# Reshaping an antibody against UPF0235 protein KS4_10120

A lysine on a helix is the landmark of this site on UPF0235 protein KS4_10120, from Planctomycetota, and both chains of an antibody Fv gather around it. Every structure and binding outcome described here is a computer prediction, and none comes from an experiment.

Target: MTESPHIITQPDDTTLLVRIKVVPNASRTKIVGRLGDRIKIAVAAPPEAGKANKQIIALLAKTLKLPKKQIEIDTGHTQPQKTIRINTLTPATAHDLLKSHLKTK

Starting antibody: VH: QVQLQESGPGLVKPSQTLSLTCTVSAYSISSSRVWNWIRQHPGKGLEWIGYITNKGSTSYNPSLKSRVTISRDTSKNQFSLKLSSVTAADTAVYYCARESRKNVLASWGQGTTLTVSS VL: DIQMTQSPSSLSASVGDRVTITCRASQNIYQGLAWYQQKPGKVPKPLIYSATKLQSGVPSRFSGSGSGTDFTLTISSLQPEDVATYFCHQFRIDHETFGAGTKLELK

Predicted structure:
């Protein structure tokens, strides 16, 4: 990662860690873009962590073309600033897909 | 070393709910991330039913989604399958399976036969 | 939903033959495919993970190739104990799908 090396890290060959910032009560659930050292994600759920977390996992599964089982909240279950764990045998592919959604335009 | 064992009724009448339990031994159900149910119709191939993760997240086969619930009970080291409104088309051998970190179904139960008769 | 088209549905081969079984995915699943062997009367067991990687304890005559949409399981020299039904399984995208299977018999 060239501009913010801490947004996405790869601690091992099968794991990506992704730093996010969540905005609840949005009109739809989507990846908004980069926000400093985090990815801003809007969720259509109330701020309750369980509902927002479920939508985050579903969004990332669809975006990265991964099963939901490979995406989990690593830290920040009840906080707007979270770290997401992505468990995949093809981390370069997941990284490239996620990066493609961070380009501003 | 990990052992999985399915248990359930064997014979069920149409329209009833099938309830199967997979008991896991020599391994904590909380230690592996993903637990699966698969079935195999007589003389046919394998059909994925769904999974539950160690965090309680589920995913189900769309053709069964309205009728399927997978759950877990960590205190009993078990996970379970409920399939409602069964018909003859649900007659199959039902397997539970542990998914490895390589996303492969590495450990399978022996399978339990369900017959839906009438 | 992703369809997995496995072919052939059955085949017969002689001991020592090279055997090839294919799976085609209806969309790109990258390397998110595994191969399983089910011998008569037994439960399935994994052979290949991540499309190309040999599962521990599996004989080296088994190999997997492909990525994207086209995948192949190869047995370089068929042995009598390889009589089984073979399944591919895609796990890259919910909802997961098995191929219909290939029944392999000896001539």
């Amino acid at each position: 990662m060239t501009e913010s090396p801490h947004i996405i890290t790869q601690p091992d060959d099968t794991t990506l860690l992704v730093r996010i910032k969540v905005v609840p009560n949005a009109s739809r659930t989507k990846i908004v873009g980069r926000l400093g050292d985090r990815i801003k994600i809007a969720v259509a759920a109330p701020p309750e962590a369980g509902k927002a977390n479920k939508q985050i996992i579903a969004l990332l599964a669809k975006t990265l073309k991964l099963p939901k089982k490979q995406i989990e909240i690593d830290t920040g279950h009840t906080q707007p600033q979270k770290t997401i764990r992505i468990n995949t045998l093809t981390p370069a592919t997941a990284h490239d897909l996620l990066k493609s959604h961070l380009k501003t335009k | 070393q990990v052992q999985l064992q399915e248990s359930g009724p064997g014979l069920v009448k149409p329209s009833q709910t099938l309830s199967l339990t997979c008991t896991v031994s020599a391994y904590s159900i909380s230690s592996s991330r993903v637990w699966n149910w698969i079935r195999q119709h007589p003389g046919k191939g394998l059909e994925w039913i769904g999974y539950i993760t160690n965090k309680g997240s589920t995913s189900y086969n769309p053709s069964l989604k309205s009728r399927v619930t997978i759950s877990r009970d960590t205190s009993k080291n078990q996970f379970s399958l409920k399939l409602s409104s069964v018909t003859a088309a649900d007659t199959a051998v039902y397997y539970c399976a542990r998914e490895s970190r390589k996303n492969v179904l590495a450990s399978w139960g022996q399978g339990t036969t369900l017959t839906v008769s009438s | 939903d992703i369809q997995m088209t496995q072919s052939p549905s059955s085949l017969s081969a002689s001991v020592g033959d090279r055997v090839t079984i294919t799976c085609r995915a209806s969309q790109n699943i990258y390397q998110g495919l595994a191969w399983y062997q089910q011998k008569p009367g037994k439960v399935p067991k994994p052979l290949i993970y991540s499309a190309t990687k040999l599962q521990s304890g599996v004989p080296s005559r088994f190999s997997g190739s492909g990525s994207g949409t086209d995948f192949t399981l190869t047995i370089s020299s068929l042995q009598p104990e390889d009589v089984a039904t073979y399944f591919c399984h895609q796990f890259r995208i919910d909802h997961e799908t098995f191929g219909a299977g290939t029944k392999l018999e000896l001539k």

Numbering runs sequentially along each chain, without an antibody scheme. The landmark, target Lys69, forms salt bridges with heavy-chain Glu99 and light-chain Glu96 and rests against heavy-chain Val34 and Tyr51. Nearby, light-chain Arg92 hydrogen-bonds to the backbone of target Leu64 and Lys65. Each mutant is made from the best design so far, called the parent, and compared with it.

1. Binding-wise, the heavy-chain Arg33Lys mutant is predicted to be essentially unchanged. The arginine forms a salt bridge with target Glu72, hydrogen-bonds to the backbone of target Lys69 and leans on target Asn87. Lysine keeps only the contact with Glu72, salt bridge included, so the others appear dispensable. The parent stays.

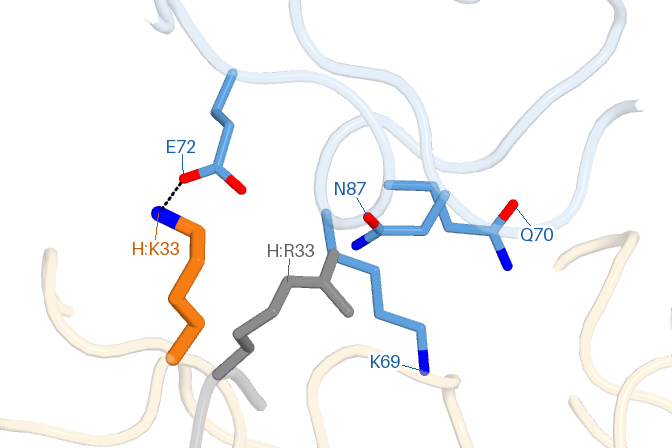
Heavy-chain Arg33Lys, with the old side chain gray, the new one orange, and target Lys69, Gln70, Glu72 and Asn87 blue. Throughout, dashed lines are the polar contacts of just the one model drawn; the text goes by what most predictions agree on, which may be fewer bonds.

2. If the parent is given heavy-chain Arg33Thr/Tyr51Lys, it is expected to bind far less strongly, and the pair is dropped. No reliable bound arrangement emerges. Threonine cannot form a salt bridge with target Glu72, and the new lysine may repel target Lys69, but these effects cannot be separated.

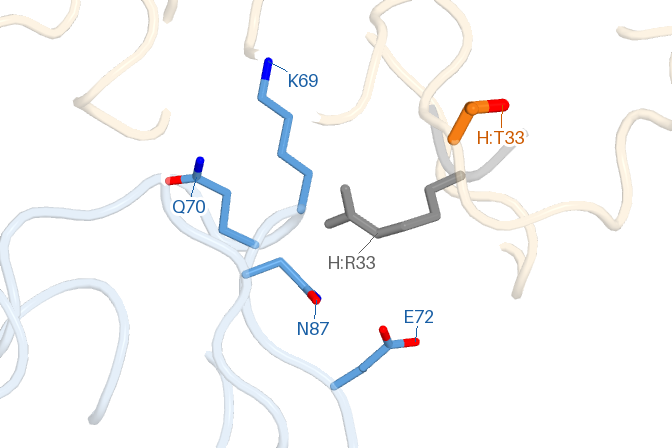
Heavy-chain Arg33Thr, overlaid on the parent's pose, with target Lys69, Glu72 and Asn87.

3. The combination of heavy-chain Glu99Trp and light-chain Ile93Gln spares predicted affinity, leaving the parent in place. Tryptophan trades the salt bridge to target Lys69 for packing, while the glutamine only grazes target Pro67. An aromatic face can interact favorably with a lysine, which may offset the lost charge pair.

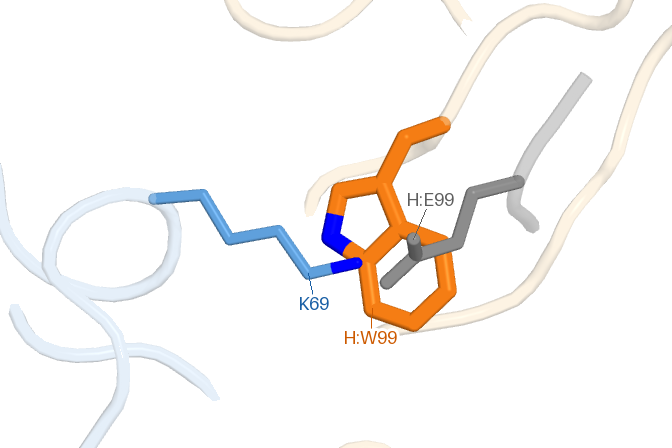
Heavy-chain Glu99Trp beside target Lys69.

4. With heavy-chain Glu99Tyr/Lys102Val, the antibody is modelled to grip the target far worse, so neither is kept. The glutamate's bridge to target Lys69 is removed, along with a lysine that brushes target Leu89, and the complex becomes uncertain. Since tryptophan is tolerated at position 99, losing that bridge seems an incomplete explanation.

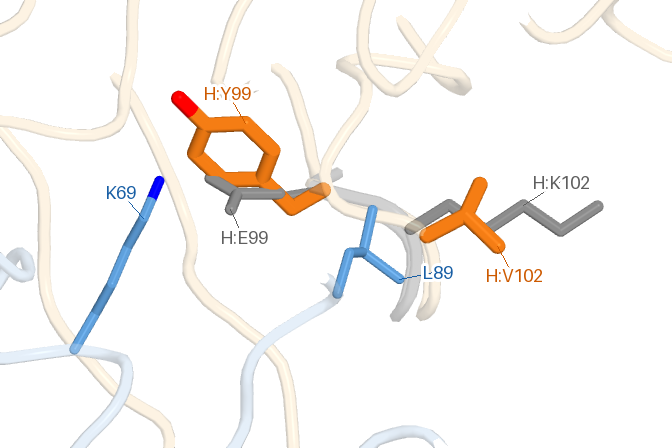
Heavy-chain Glu99Tyr/Lys102Val, overlaid on the parent's pose, with target Lys69 and Leu89.

5. What happens to computed binding with heavy-chain Val34Tyr/Ser57Tyr is that it falls sharply, and the parent stands. The valine lies against target Lys69, whereas the serine has no consistent partner. A large ring at position 34 could crowd the lysine, although this mutant gives no dependable structure in which to check.

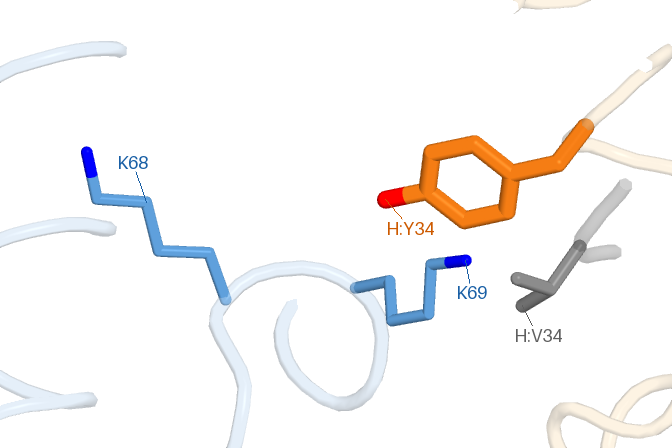
Heavy-chain Val34Tyr near target Lys68 and Lys69.

6. In predicted binding, the light-chain Arg92Pro/Glu96Ser mutant is severely impaired and is set aside. Its placement on the target is uncertain. Proline cannot donate the arginine's hydrogen bonds to target Leu64 and Lys65, and serine lacks the charge that pairs with target Lys69. Either loss, or both, may be responsible.

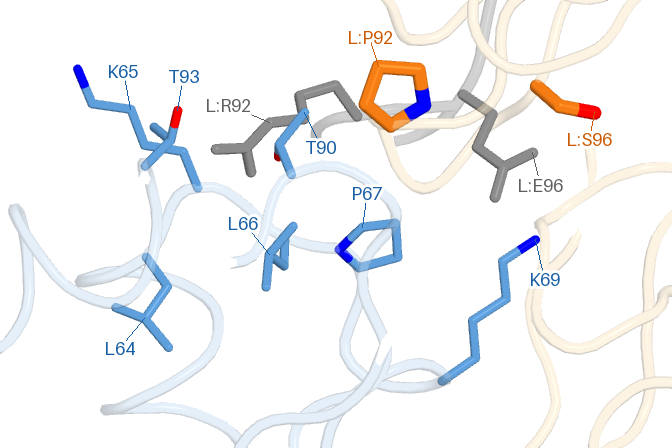
Light-chain Arg92Pro/Glu96Ser with target Leu64, Lys65, Leu66, Pro67 and Lys69.

7. If the parent receives heavy-chain Thr58Tyr and light-chain Arg92Val, it is predicted to bind less strongly, so it remains as it is. The threonine makes no stable target contact, which directs suspicion toward the short, nonpolar valine, unable to reproduce arginine's hydrogen bonds. With two replacements and no trustworthy pose, that remains an inference.

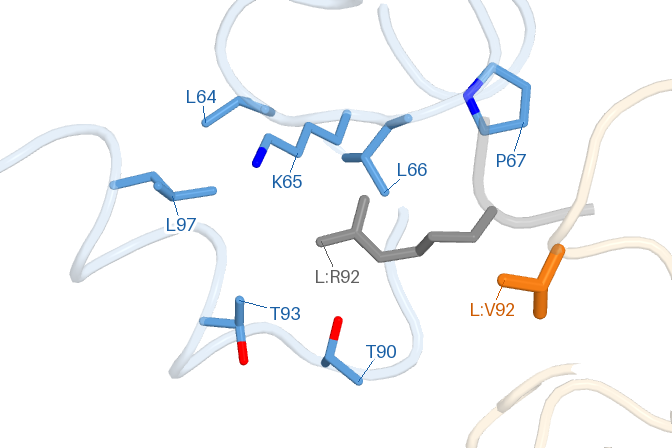
Light-chain Arg92Val with target Leu64, Lys65, Leu66 and Pro67.

8. Pairing heavy-chain Ser57Asp with light-chain Ile93Ser boosts predicted affinity, and this mutant becomes the parent. Position 57 still lacks a steady partner, and the new serine only skims target Pro67. Target Gln70 gains a hydrogen bond to the backbone of light-chain Phe91, while its bond to heavy-chain Asn103 gives way to packing. The same rearrangement brings no benefit in the first mutant, so the contacts do not explain this gain.

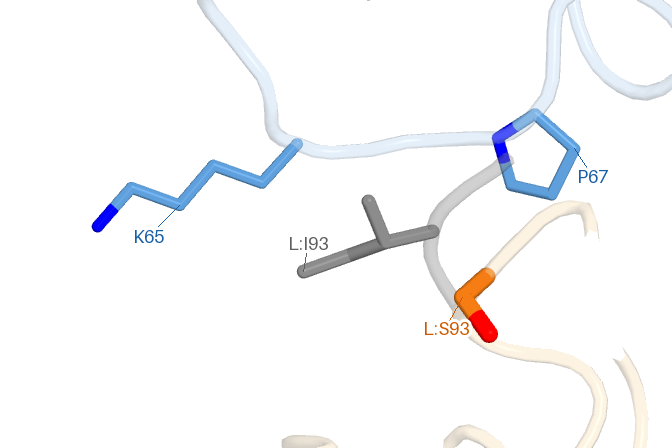
Light-chain Ile93Ser near target Lys65 and Pro67.

9. With heavy-chain Val34Gln, the antibody's predicted grip is far worse, and valine is retained. A compact hydrophobic neighbor of target Lys69 becomes longer and polar, and no convincing complex results. Because the replacement comes alone, the loss can be assigned to this position, probably through a poorer fit against the lysine.

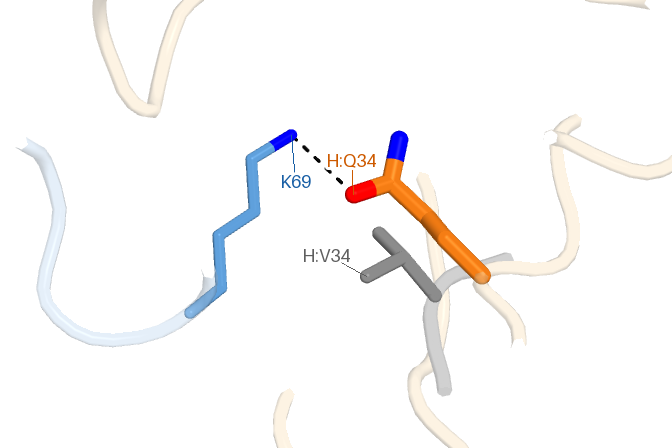
Heavy-chain Val34Gln with target Lys69.

10. What heavy-chain Val34Asn and light-chain Arg92Asn do to modelled binding is lower it, so both are discarded. The heavy-chain asparagine hardly meets target Lys69, and the light-chain one loses the hydrogen bonds to target Leu64 and Lys65. The antibody shifts, taking heavy-chain Tyr51 off Lys69. New packing by light-chain Tyr30 on target Lys65 and Leu66 apparently cannot compensate.

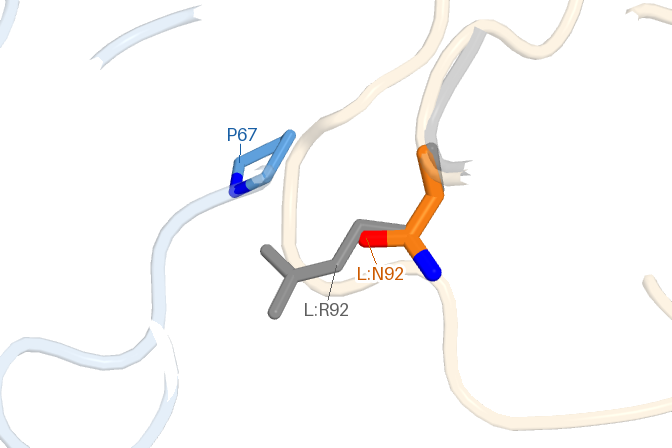
Light-chain Arg92Asn near target Pro67, with the parent overlaid on the mutant's pose.

11. Binding-wise, the mutant with heavy-chain Asn103Asp and light-chain Arg92Lys is predicted to be impaired, and the parent stays. The pose moves, and the aspartate loses the asparagine's packing on target Gln70 and Thr88. Lysine bonds to the backbone of target Lys65 but no longer to Leu64. Arginine's forked guanidinium group may span both carbonyls more easily, though the aspartate could share the blame.

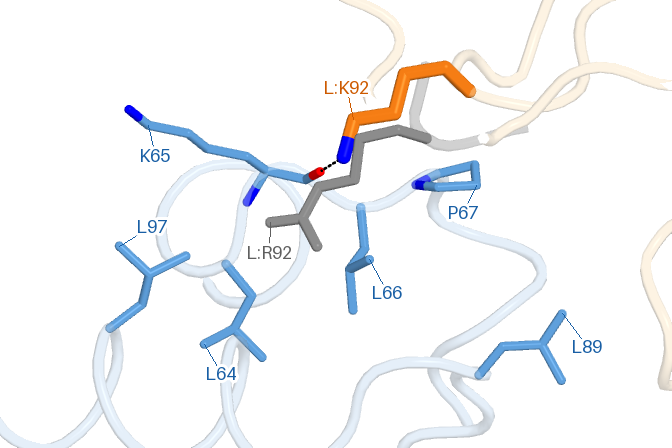
Light-chain Arg92Lys with target Leu64, Lys65, Leu66 and Pro67.

12. If heavy-chain Asn54Asp and light-chain Phe91Asn are introduced, the antibody is expected to bind more strongly, and both are carried forward. Position 54 has no regular target contact before or after. Position 91 gives up packing on target Thr88 and its backbone hydrogen bond to target Gln70, keeping only glancing contacts. These changes do not account for the improvement, and neither replacement can take sole credit.

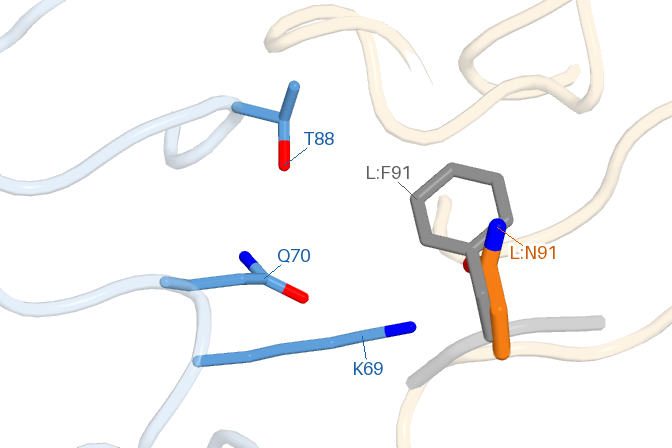
Light-chain Phe91Asn with target Lys69, Gln70 and Thr88.

13. The light-chain Arg92His/Asp94Val replacements greatly compromise computed affinity and are not kept. Valine rests on target Pro67 as the aspartate does, but histidine loses the backbone bonds to target Leu64 and Lys65 and the packing on Leu66. Its shorter reach is a plausible cause, although removing the aspartate's charge may also matter.

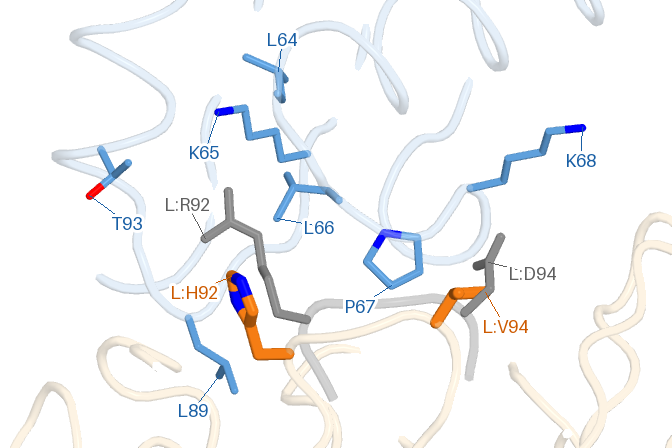
Light-chain Arg92His/Asp94Val with target Leu64 through Lys68.

14. With light-chain Asn91Leu, the antibody is predicted to grip about the same, so asparagine remains. Both side chains merely brush target Pro67, Lys69 and Gln70. They are similar in size but differ in polarity, which suggests that polarity matters little here in this parent.

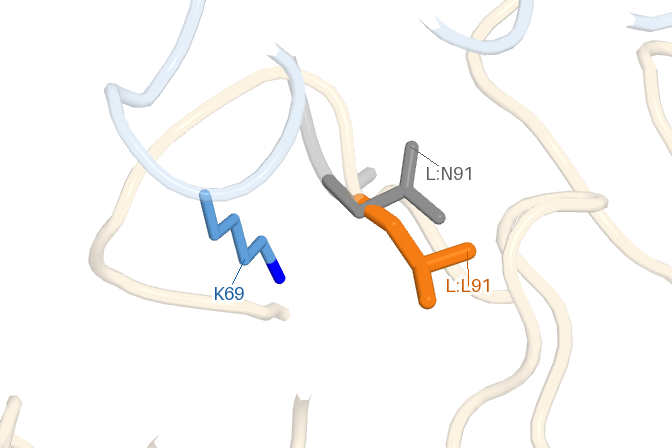
Light-chain Asn91Leu near target Lys69.

15. What happens with heavy-chain Glu99Gln/Arg101Gln is that predicted binding drops steeply, and the parent is retained. Gln99 still hydrogen-bonds to target Lys69 and packs against it, but is uncharged. Gln101 loses the arginine's salt bridge to target Glu72 and its packing on target Asn87. Giving up both charge pairs together may be more than the interface can absorb.

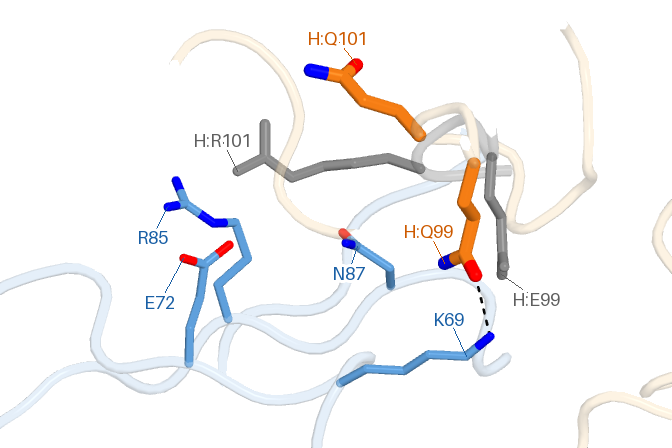
Heavy-chain Glu99Gln/Arg101Gln with target Lys69, Glu72, Arg85 and Asn87.

16. In modelled binding, the mutant with heavy-chain Arg101Asn and light-chain Ser50Gln is about unchanged and is not adopted. The bridge to target Glu72 disappears, but so does the arginine's close approach to the similarly charged target Arg85. Both new residues hydrogen-bond to target Asn87, so gains and losses plausibly balance.

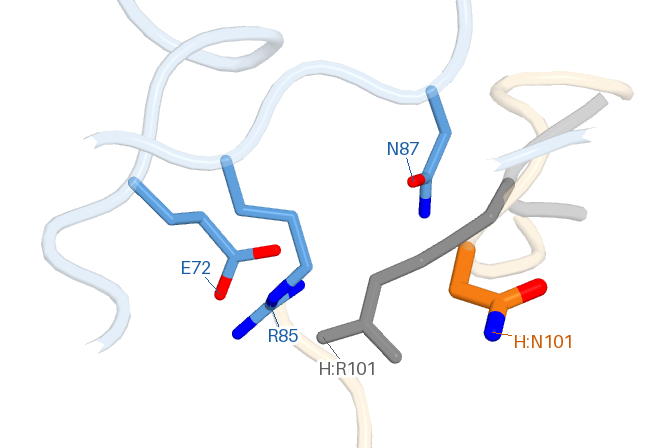
Heavy-chain Arg101Asn with target Glu72, Arg85 and Asn87.

17. If the parent takes heavy-chain Val34Tyr alone, it is predicted to bind far less strongly, and valine stays. Tyrosine packs against target Lys69 and even bonds to its backbone. However, the antibody moves, heavy-chain Arg33 loses its own bond to that backbone, and heavy-chain Asn103 loses contacts with target Gln70 and Thr88. The ring's bulk probably costs more than its new bond returns.

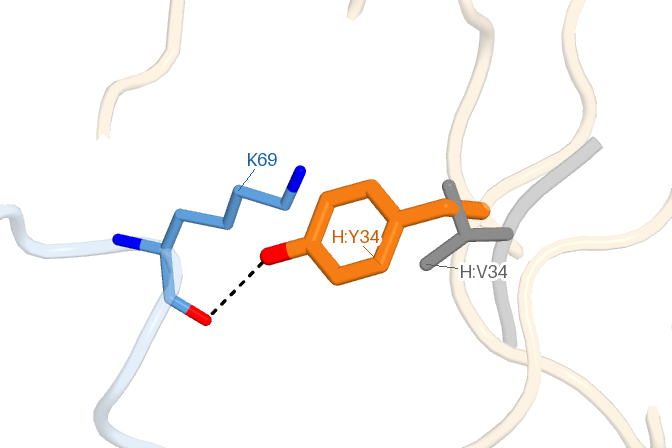
Heavy-chain Val34Tyr at target Lys69, with the parent overlaid on the mutant's pose.

18. The heavy-chain Asn103Gly replacement boosts predicted affinity and is kept. Glycine surrenders the packing on target Gln70 and Thr88 and a hydrogen bond to the latter, while heavy-chain Arg33 releases target Lys69 and Glu72. In exchange, heavy-chain Arg101 packs against target Glu72, light-chain Tyr30 against target Lys65, and light-chain Gln31 against target Thr90. Removing a side chain may give the loops room to settle more favorably.

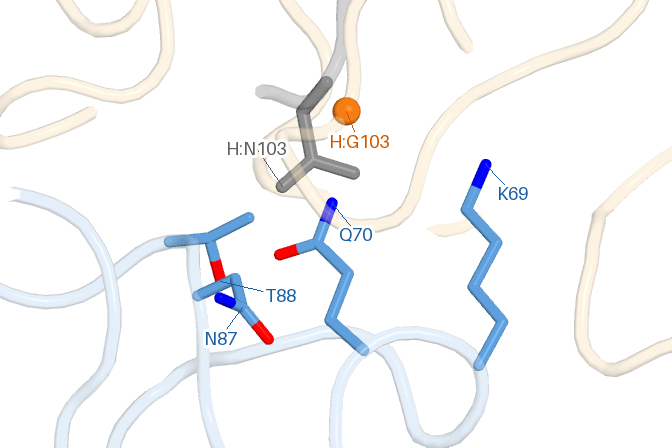
Heavy-chain Asn103Gly with target Lys69, Gln70, Asn87 and Thr88.

The best design overall carries heavy-chain Asn54Asp/Ser57Asp/Asn103Gly and light-chain Phe91Asn/Ile93Ser. It is predicted to bind far better than the starting antibody, and its interface is modelled with confidence.

Final antibody: VH: QVQLQESGPGLVKPSQTLSLTCTVSAYSISSSRVWNWIRQHPGKGLEWIGYITDKGDTSYNPSLKSRVTISRDTSKNQFSLKLSSVTAADTAVYYCARESRKGVLASWGQGTTLTVSS VL: DIQMTQSPSSLSASVGDRVTITCRASQNIYQGLAWYQQKPGKVPKPLIYSATKLQSGVPSRFSGSGSGTDFTLTISSLQPEDVATYFCHQNRSDHETFGAGTKLELK

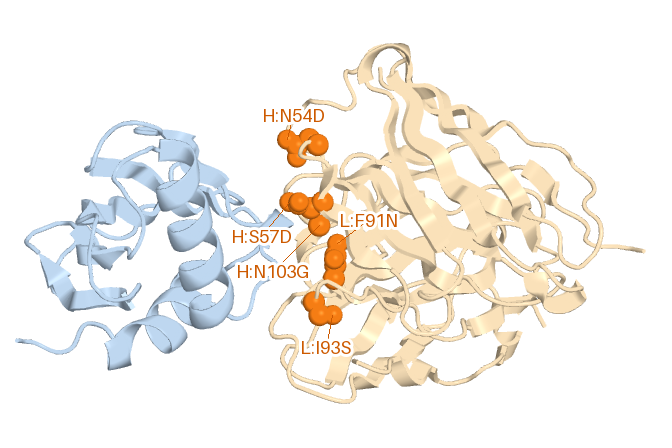
The final complex, with the target pale blue, the antibody pale orange and side chains that differ from the start as orange spheres.

The predictions favor a binder that surrounds target Lys69 with close packing and negative charge. Heavy-chain Val34 and Tyr51 lie against it, heavy-chain Glu99 and light-chain Glu96 form salt bridges, and light-chain Asn91 adds a hydrogen bond in the final model. The firmest evidence is for compact, hydrophobic valine at heavy-chain 34, where glutamine and tyrosine are each very costly alone. Heavy-chain 99 has some latitude, accepting tryptophan in one pairing.

They also favor arginine at light-chain 92, reaching the backbone of target Leu64 and Lys65. Every mutant lacking it fares worse, even with lysine there, though each carries a second replacement. Heavy-chain Arg101 pairs with target Glu72 but appears exchangeable when new hydrogen bonds compensate. Aromatic light-chain Tyr30 and polar Gln31 extend the interface over target Thr93 and its neighbors, while heavy-chain Lys102 and light-chain Tyr49 cover target Thr14.

Elsewhere, the predictions favor glycine at heavy-chain 103 and, on the evidence of paired replacements only, smaller residues at light-chain 91 and 93 with aspartates at heavy-chain 54 and 57. They argue against bulk or polarity at heavy-chain 34, against shortening light-chain 92, and against neutralizing heavy-chain 99 and 101 together.